The target was an RNase III domain-containing protein from the fungal family Elsinoaceae, possibly represented here by a single domain.

Target sequence: MNNADQIRQHKVTAIRAMLGQDLDEGYVWEALQMPGSGVFAVHGRRLHKGHRPLAGVGDRVAALLVAGDAYHQNVDVGTTSRLISDRCSNNRLAQVCLAHGLDKHINVNPSHVGPLGQTTTSATVEALIGAAYHSGGLDMARRVMERLGLI

The binder was an antibody Fv, with residues numbered sequentially along each chain.

Starting design: VH: QVQLVQSGAEVKKPGSSVKVSCKASGGSISDFLISWVRQAPGQGLEWMGWIDPEDGDTNYAQKFQGRVIITADESSNTAYMELNSLKSEDTAVYYCAKNLPFELSGSVGDLWGALGIWGQGTMVTVSS VL: DIVLTQTPLSLPVSLGDQASISCRSSQSLLNQLGINQLHWYLQKPGQSPKLLIYKASNRASGVPDRFSGSGSGTDFTLKISRVEAEDLGVYFCSQNLNMYSITFGAGTKLELK

Predicted structure:
């Protein structure tokens, strides 16, 4: 096992220990890829935009789960919109990323200078929710969001 | 095995545009990223940008942002580079080149990010 | 942009000599996966550049073993153990650390004394 594979395995294992051992390793690794990280493909999926497409999936999944709960609890539309904004905002997701130490496992763009910004940290959380969705559907995505305190 | 064949030399006036073609053979152009690199006479190499022909996504070097348009046509297995508002400083040989995909655990050479296959080059001369 | 500085710019040799070419980067080319994103190309007179060494030390397919690359981080070296006539031309180092900015060194011309 070469050094790059050891680094990948360490990071994926840490995320799965925090968020679920049944998360698909390929989607987890994809979720950790900051744009420009140097990882071009994972299991045949091209990643020239890093984790951004997977974060798009996770964004919609997170909003769906919040809205669904609000609907079943008879929460009005205005309050539902505020709940989605409060729980799924880039600022909130970035805080969650740092609070759970997920940022330590991001495969960063090596040309990046300084601390990771809100765009990268929030996108990582969204991408991990997307990874959970692709691993085990809405049930697994909900479990990840619960472990992160988003639901 | 993949070969890249470029269109012929062009002579252009300042202020005009040029469109250079790069046709792949021995494989689908959609299997890899295509970069464009230029070389002014007696000078070094300058990367202009890349395209992923699979989805049309592009990335341009800052120097060429707003002047270069890179496209691909899967049906003709051809990539194109168009450079607008030509100046005499744009006189150069223009190359297309295949960017290779990243391999996470390959046991044979990692050709990730390197420009592994180059076209023959297209001379573009900008003169009044 | 990452600046690559090659030395020397001209390297006169006799056939059979050992040659050594340096490439220095303005910032580290080692990514978080421990991979140096530094590559070497040879452009023979009248030809397109050809990939010679990728990821600092790996020979491209068909490249003779008299070519070797070494180095890490900011300092890289290409060596030719015994120069042959076919090795004459301009050598470029190149980096693609993040795939959004590819840059080249100015080149080293390997030529006969």
């Amino acid at each position: 096992m070469n050094n790059a594979d050891q680094i990948r395995q360490h990071k994926v294992t840490a995320i799965r220990a925090m968020l679920g051992q049944d998360l698909d390793e390929g989607y987890v690794w994809e979720a950790l890829q900051m744009p420009g990280s140097g990882v071009f493909a994972v299991h045949g999926r091209r990643l020239h935009k890093g984790h951004r497409p997977l974060a798009g999936v996770g964004d919609r999944v997170a909003a769906l789960l919040v809205a669904g709960d609000a609907y079943h609890q008879n929460v009005d539309v205005g309050t539902t919109s505020r709940l989605i904004s409060d729980r799924c905002s880039n600022n909130r997701l970035a805080q969650v990323c740092l609070a759970h130490g997920l940022d330590k496992h991001i495969n960063v763009n090596p040309s990046h200078v300084g601390p990771l910004g809100q765009t990268t940290t929030s996108a990582t959380v969204e991408a991990l929710i997307g990874a959970a969705y692709h691993s085990g559907g809405l049930d697994m995505a909900r479990r990840v969001m619960e472990r992160l305190g988003l639901i | 095995q993949v070969q890249l064949v470029q269109s012929g030399a062009e002579v252009k006036k300042p202020g005009s545009s040029v469109k250079v073609s790069c046709k792949a053979s021995g494989g689908s152009i959609s299997d890899f990223l295509i970069s464009w690199v230029r070389q002014a006479p007696g000078q070094g190499l300058e990367w202009m940008g890349w395209i992923d022909p699979e989805d049309g996504d592009t990335n341009y070097a800052q120097k060429f942002q707003g002047r270069v348009i890179i496209t691909a046509d899967e049906s003709s297995n051809t990539a194109y580079m168009e450079l607008n508002s030509l100046k005499s400083e744009d006189t150069a040989v223009y190359y297309c080149a295949k960017n290779l995909p990243f391999e996470l655990s390959g046991s044979v050479g990692d050709l990730w990010g390197a420009l592994g296959i180059w076209g023959q080059g297209t001379m573009v001369t900008v003169s009044s | 942009d990452i600046v690559l500085t090659q030395t020397p710019l001209s390297l006169p040799v006799s056939l059979g000599d050992q040659a050594s070419i340096s490439c220095r980067s303005s910032q580290s080319l080692l990514n978080q996966l421990g991979i140096n994103q530094l590559h070497w190309y040879l452009q023979k007179p009248g030809q397109s550049p050809k990939l010679l060494i990728y990821k600092a030390s790996n020979r491209a397919s068909g490249v003779p073993d008299r070519f070797s690359g070494s180095g890490s981080g900011t300092d890289f070296t290409l060596k030719i153990s015994r120069v042959e006539a076919e090795d004459l031309g301009v050598y470029f180092c190149s980096q693609n650390l993040n795939m959004y900015s590819i840059t080249f060194g100015a080149g080293t011309k390997l030529e006969l004394k």

The site consisted mostly of target loops, spanning P35 to K49 and N107 to V113, alongside helical residues such as A4, I7 and W29. In the starting model, acidic residues of CDR-H2 faced R46, H48 and K49, while VL reached the helices and the region around P110. All structures and changes in binding described here came from computation, not experiment. Each mutant was compared with the parent sequence, meaning the best design up to that point.

VH F102Y, in CDR-H3, left predicted binding essentially unchanged. Neither the phenylalanine nor the tyrosine held a lasting contact with the target, so the added hydroxyl apparently had nothing to engage. The parent sequence kept F102.

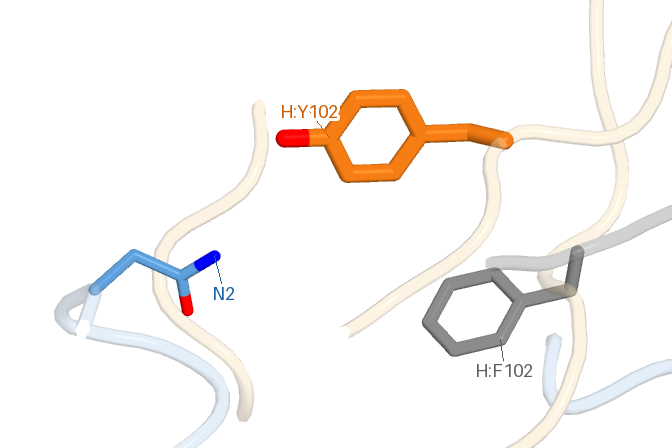
VH F102Y near target N2, with the old binder laid onto the new pose, the old side chain in gray, the new one in orange and target residues in blue. The close-ups each come from a single predicted structure, whose polar contacts are dashed; the description keeps to bonds found in a majority of the models.

VL Y100Q, in CDR-L3, was predicted to bind worse. The tyrosine had rested against target P35 and G36 and hydrogen-bonded to the backbone of G36 and H48, whereas the glutamine mutant could not be placed reliably on the target. Glutamine can form hydrogen bonds too, but it lacks the flat ring that probably suited this proline-glycine surface. Y100 stayed.

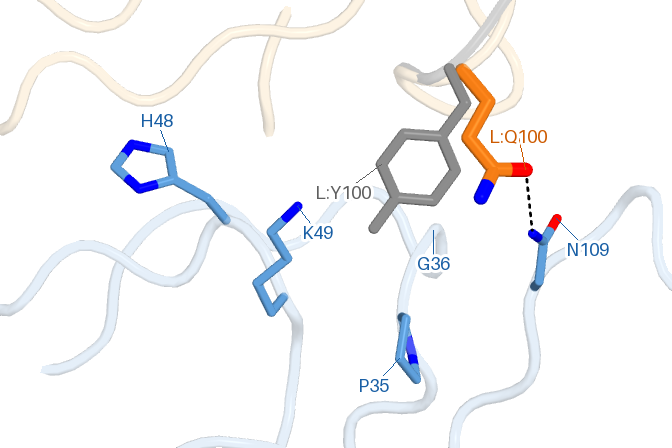
VL Y100Q with target P35, G36, H48, K49 and N109.

With VH D110V, in CDR-H3, computed binding went up. The aspartate had made no persistent contact. The valine lay against target A41, and its backbone hydrogen-bonded with that of F40 and A41, although VH P101 lost its contact with F40. A nonpolar, beta-branched residue favors an extended backbone and avoids burying a charge, which may have helped the loops pair. This mutant became the parent sequence.

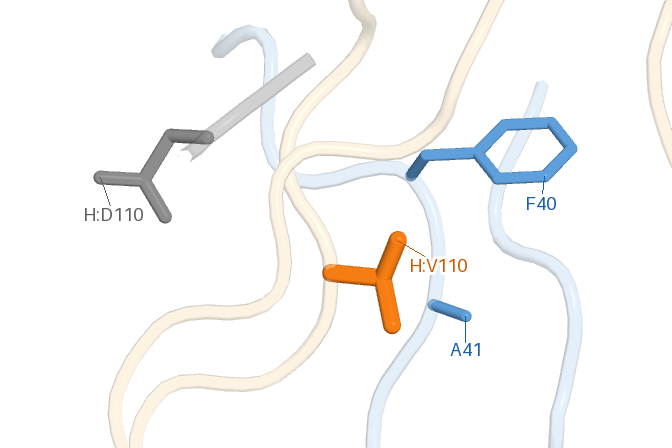
VH D110V with target F40 and A41, the old binder laid onto the new pose.

The CDR-H2 mutant VH D55E underperformed in silico. In the parent sequence the aspartate only grazed target H48, while the longer glutamate both hydrogen-bonded to it and leaned against it. The contacts looked better and so did not explain the result. The edit was dropped.

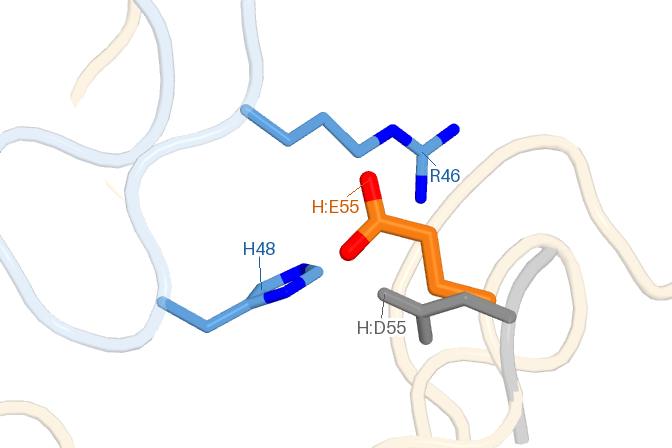
VH D55E with target R46 and H48.

VH W112H, in CDR-H3, sharply reduced predicted binding. The tryptophan had formed a main-chain hydrogen bond with target G38, and with histidine the model no longer settled on a dependable pose. Histidine has the same backbone atoms, so its smaller, more polar ring was probably less able to hold this part of the loop in place. W112 remained in the parent sequence.

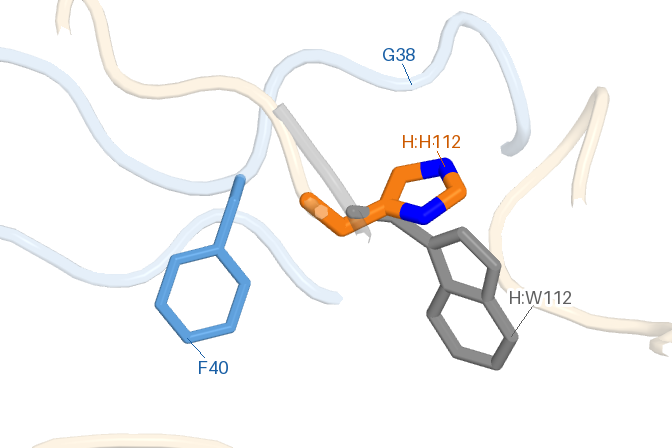
VH W112H with target G38 and F40.

VL L33F, in CDR-L1, was predicted to bind far better. The leucine had sat against target A4, I7 and W29. Phenylalanine kept those contacts, reached V39 and added a backbone hydrogen bond to N3, suggesting that the larger ring filled this hydrophobic patch more completely. New hydrogen bonds also appeared from VH S107 to target D5, and from VL Q32 to N107 and the backbone of S37. The edit was carried forward alongside VH D110V.

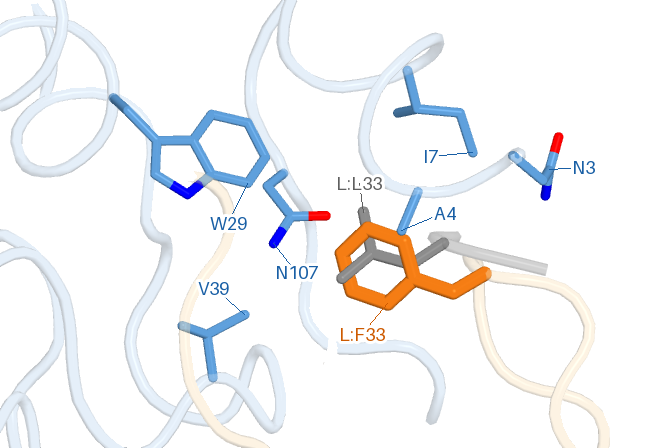
VL L33F with target N3, A4, I7, W29, V39 and N107.

Computed binding went down with VL N31S, in the same loop. The asparagine had lain against target P110, which the shorter serine scarcely reached. The extra length seemed to be needed to cover the proline ring, and N31 was retained.

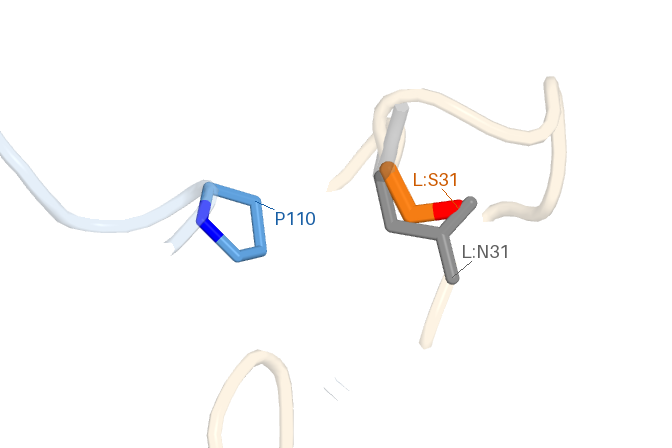
VL N31S with target P110.

VH L111R, in CDR-H3, was predicted to be deleterious. Leucine had contacted target G38 and V39, but arginine kept only G38, and VL M99 also lost its contact with H48. A long, charged side chain was probably a poor match for the nonpolar surface of V39. The parent sequence did not change.

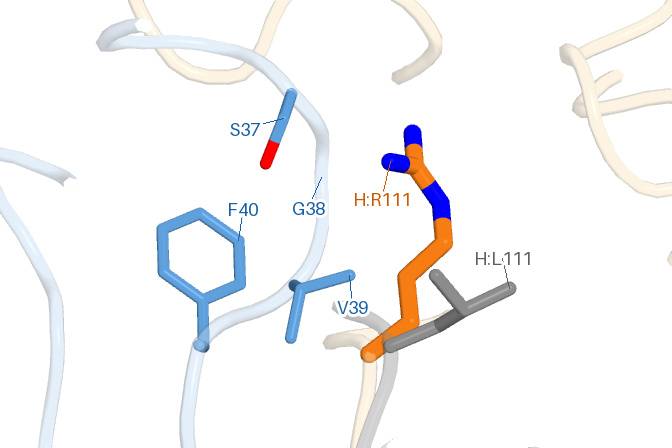
VH L111R with target S37, G38, V39 and F40.

The VH W112F mutant outperformed the parent sequence in silico. Phenylalanine preserved the main-chain hydrogen bond with target G38 and added a contact with F40. Elsewhere, VH D52 closed in on R46, VL M99 shifted from F40 to G36, and VL N98 left G36 and traded its hydrogen bond to S111 for a packing contact. Taken with the histidine result, this suggested that the position preferred a hydrophobic ring, with phenylalanine fitting beside F40 more easily than tryptophan. F112 joined the parent sequence.

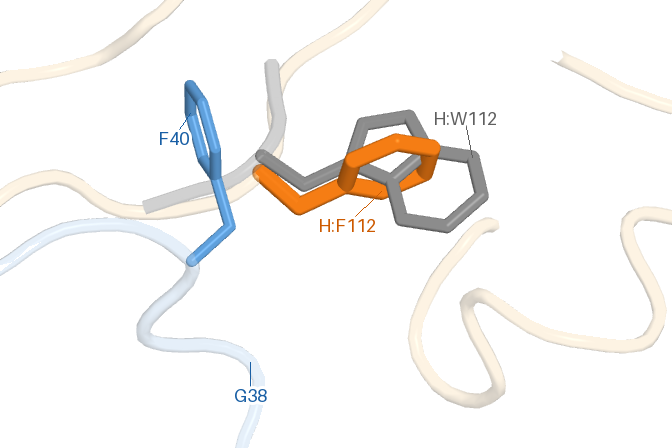
VH W112F with target G38 and F40.

Predicted binding was reduced by VL L97Y, in CDR-L3. Like leucine, tyrosine contacted target P110 and S111, and it added a hydrogen bond to the P110 backbone. Neighboring VL N98 went back from packing against S111 to hydrogen-bonding with it. The contacts offered no clear cause, though the bulkier ring may have crowded the loop. L97 was kept.

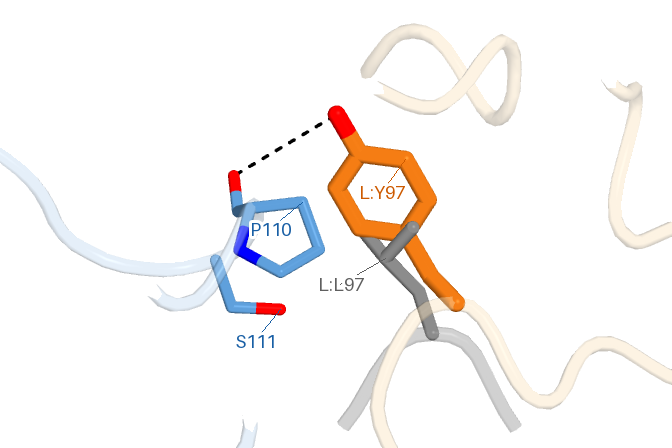
VL L97Y with target P110 and S111.

VL Y100G was predicted to bind worse than the parent sequence. Glycine retained neither the tyrosine's contacts with target P35 and G36 nor its hydrogen bonds to the G36 and H48 backbone. VL M99 moved from G36 to F40, VL N98 switched to a hydrogen bond with S111, and VH L111 gained a contact with V39, but these shifts evidently did not compensate. As with glutamine, losing the ring and its hydroxyl was the likely cost, and the edit was discarded.

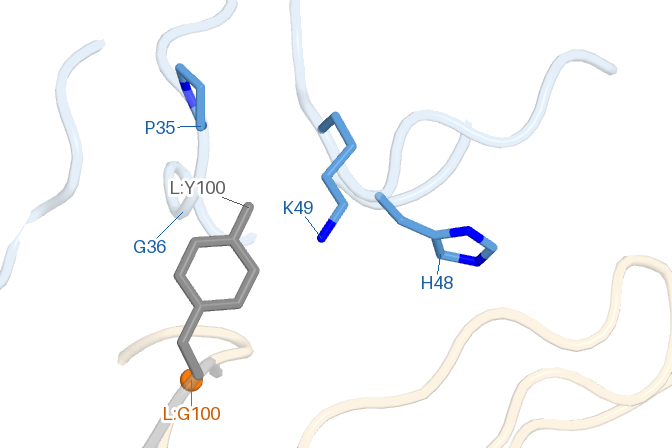
VL Y100G with target P35, G36, H48 and K49.

VH L33A, in CDR-H1, improved predicted binding. The leucine had touched target F40 in the starting model but no longer did so consistently in the parent sequence. Alanine made that contact, and VH F32, W50 and D52 now met F40 too, while VH V110 lost its packing against A41. Trimming the side chain probably made room for F40 to settle among the VH loops. This mutant became the new parent sequence.

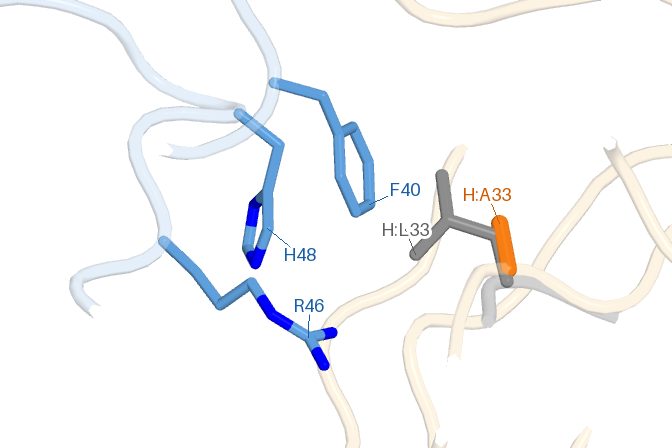
VH L33A with target F40, R46 and H48.

With VL L97W, computed binding fell steeply. Tryptophan touched target P110 and S111 just as leucine had, and VH V108 gained a contact with W29, but VL N98 came away from S111 and VL M99 from G36. Tyrosine had carried a smaller predicted penalty here, consistent with larger rings increasingly disturbing CDR-L3. Leucine stayed in place.

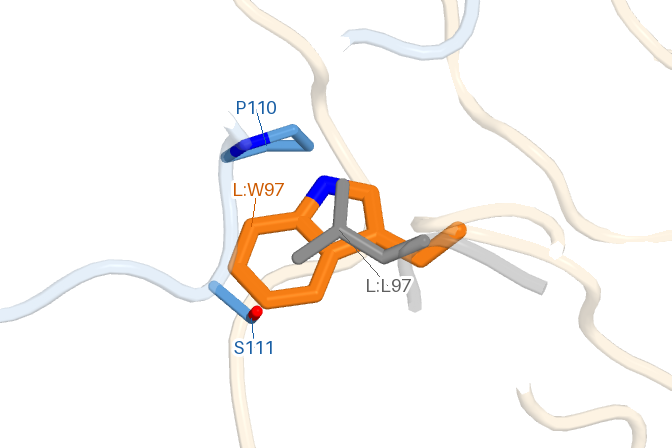
VL L97W with target P110 and S111.

VH F112W, which restored the original residue in the presence of VH A33, underperformed in silico. Tryptophan kept the main-chain bond to target G38 and the contact with F40, and it also lay against G38, while VH V110 regained its packing against A41. However, VH W50 and D52 both lost F40, suggesting that the larger ring interfered with how F40 sat against CDR-H2. The parent sequence kept F112.

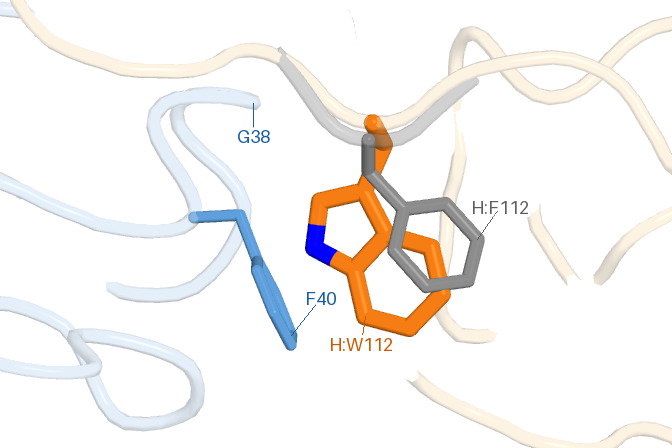
VH F112W with target G38 and F40.

VH F32L, in CDR-H1, was predicted to be neutral. Leucine contacted target F40 as phenylalanine had, so an aromatic ring did not seem essential here. VH D57 gained packing against K49, while VH E54 lost its salt bridge to R46. The edit was not adopted.

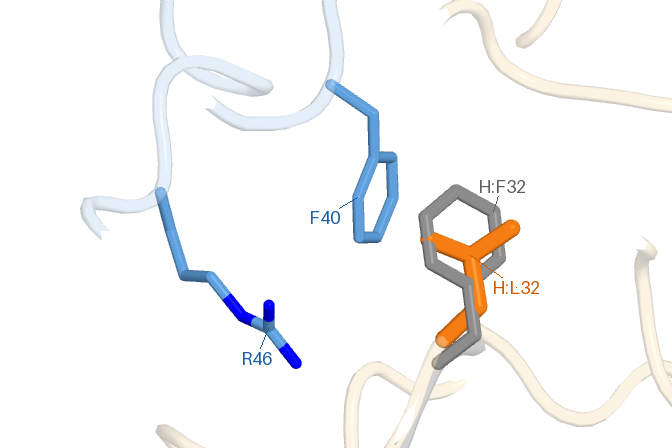
VH F32L with target F40 and R46.

The best design overall combined VH L33A, D110V and W112F with VL L33F. It had a confidently modelled interface and was predicted to bind far better than the starting design.

Final design: VH: QVQLVQSGAEVKKPGSSVKVSCKASGGSISDFAISWVRQAPGQGLEWMGWIDPEDGDTNYAQKFQGRVIITADESSNTAYMELNSLKSEDTAVYYCAKNLPFELSGSVGVLFGALGIWGQGTMVTVSS VL: DIVLTQTPLSLPVSLGDQASISCRSSQSLLNQFGINQLHWYLQKPGQSPKLLIYKASNRASGVPDRFSGSGSGTDFTLKISRVEAEDLGVYFCSQNLNMYSITFGAGTKLELK

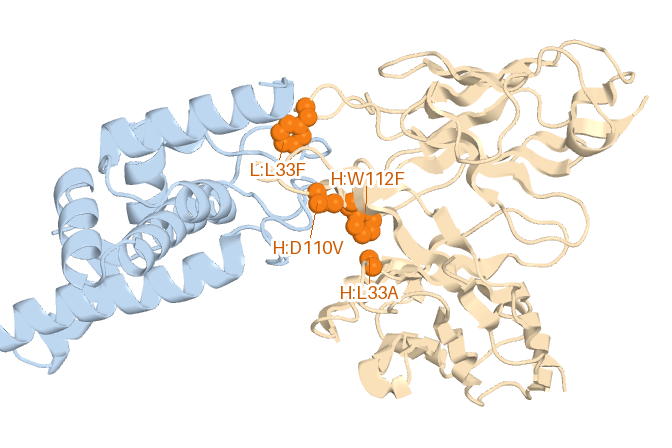
The whole final complex, with the target in pale blue, the binder in pale orange and the side chains that differ from the start as orange spheres.

For this target, the predictions favored a close nonpolar fit around F40 and the patch formed by A4, I7, W29 and V39. That patch was best served by phenylalanine at VL 33. Around F40, the models preferred a small alanine at VH 33 and phenylalanine at VH 112, and accepted either phenylalanine or leucine at VH 32. Valine at VH 110 suited backbone pairing with F40 and A41, with leucine beside it at VH 111. Tyrosine was preferred at VL 100 against P35 and G36, as were asparagine at VL 31 and leucine at VL 97 against P110. The acidic VH residues D52, E54, D55 and D57 supplied polar partners for R46, H48 and K49, although only position 55 was varied, and there aspartate was preferred to glutamate.

The predictions argued against charged residues at VH 110 and 111, histidine or tryptophan at VH 112, large aromatics at VL 97, and shortening VL 31 or removing the ring at VL 100. Side chains sized to their space appeared to matter more for computed binding than simply adding contacts.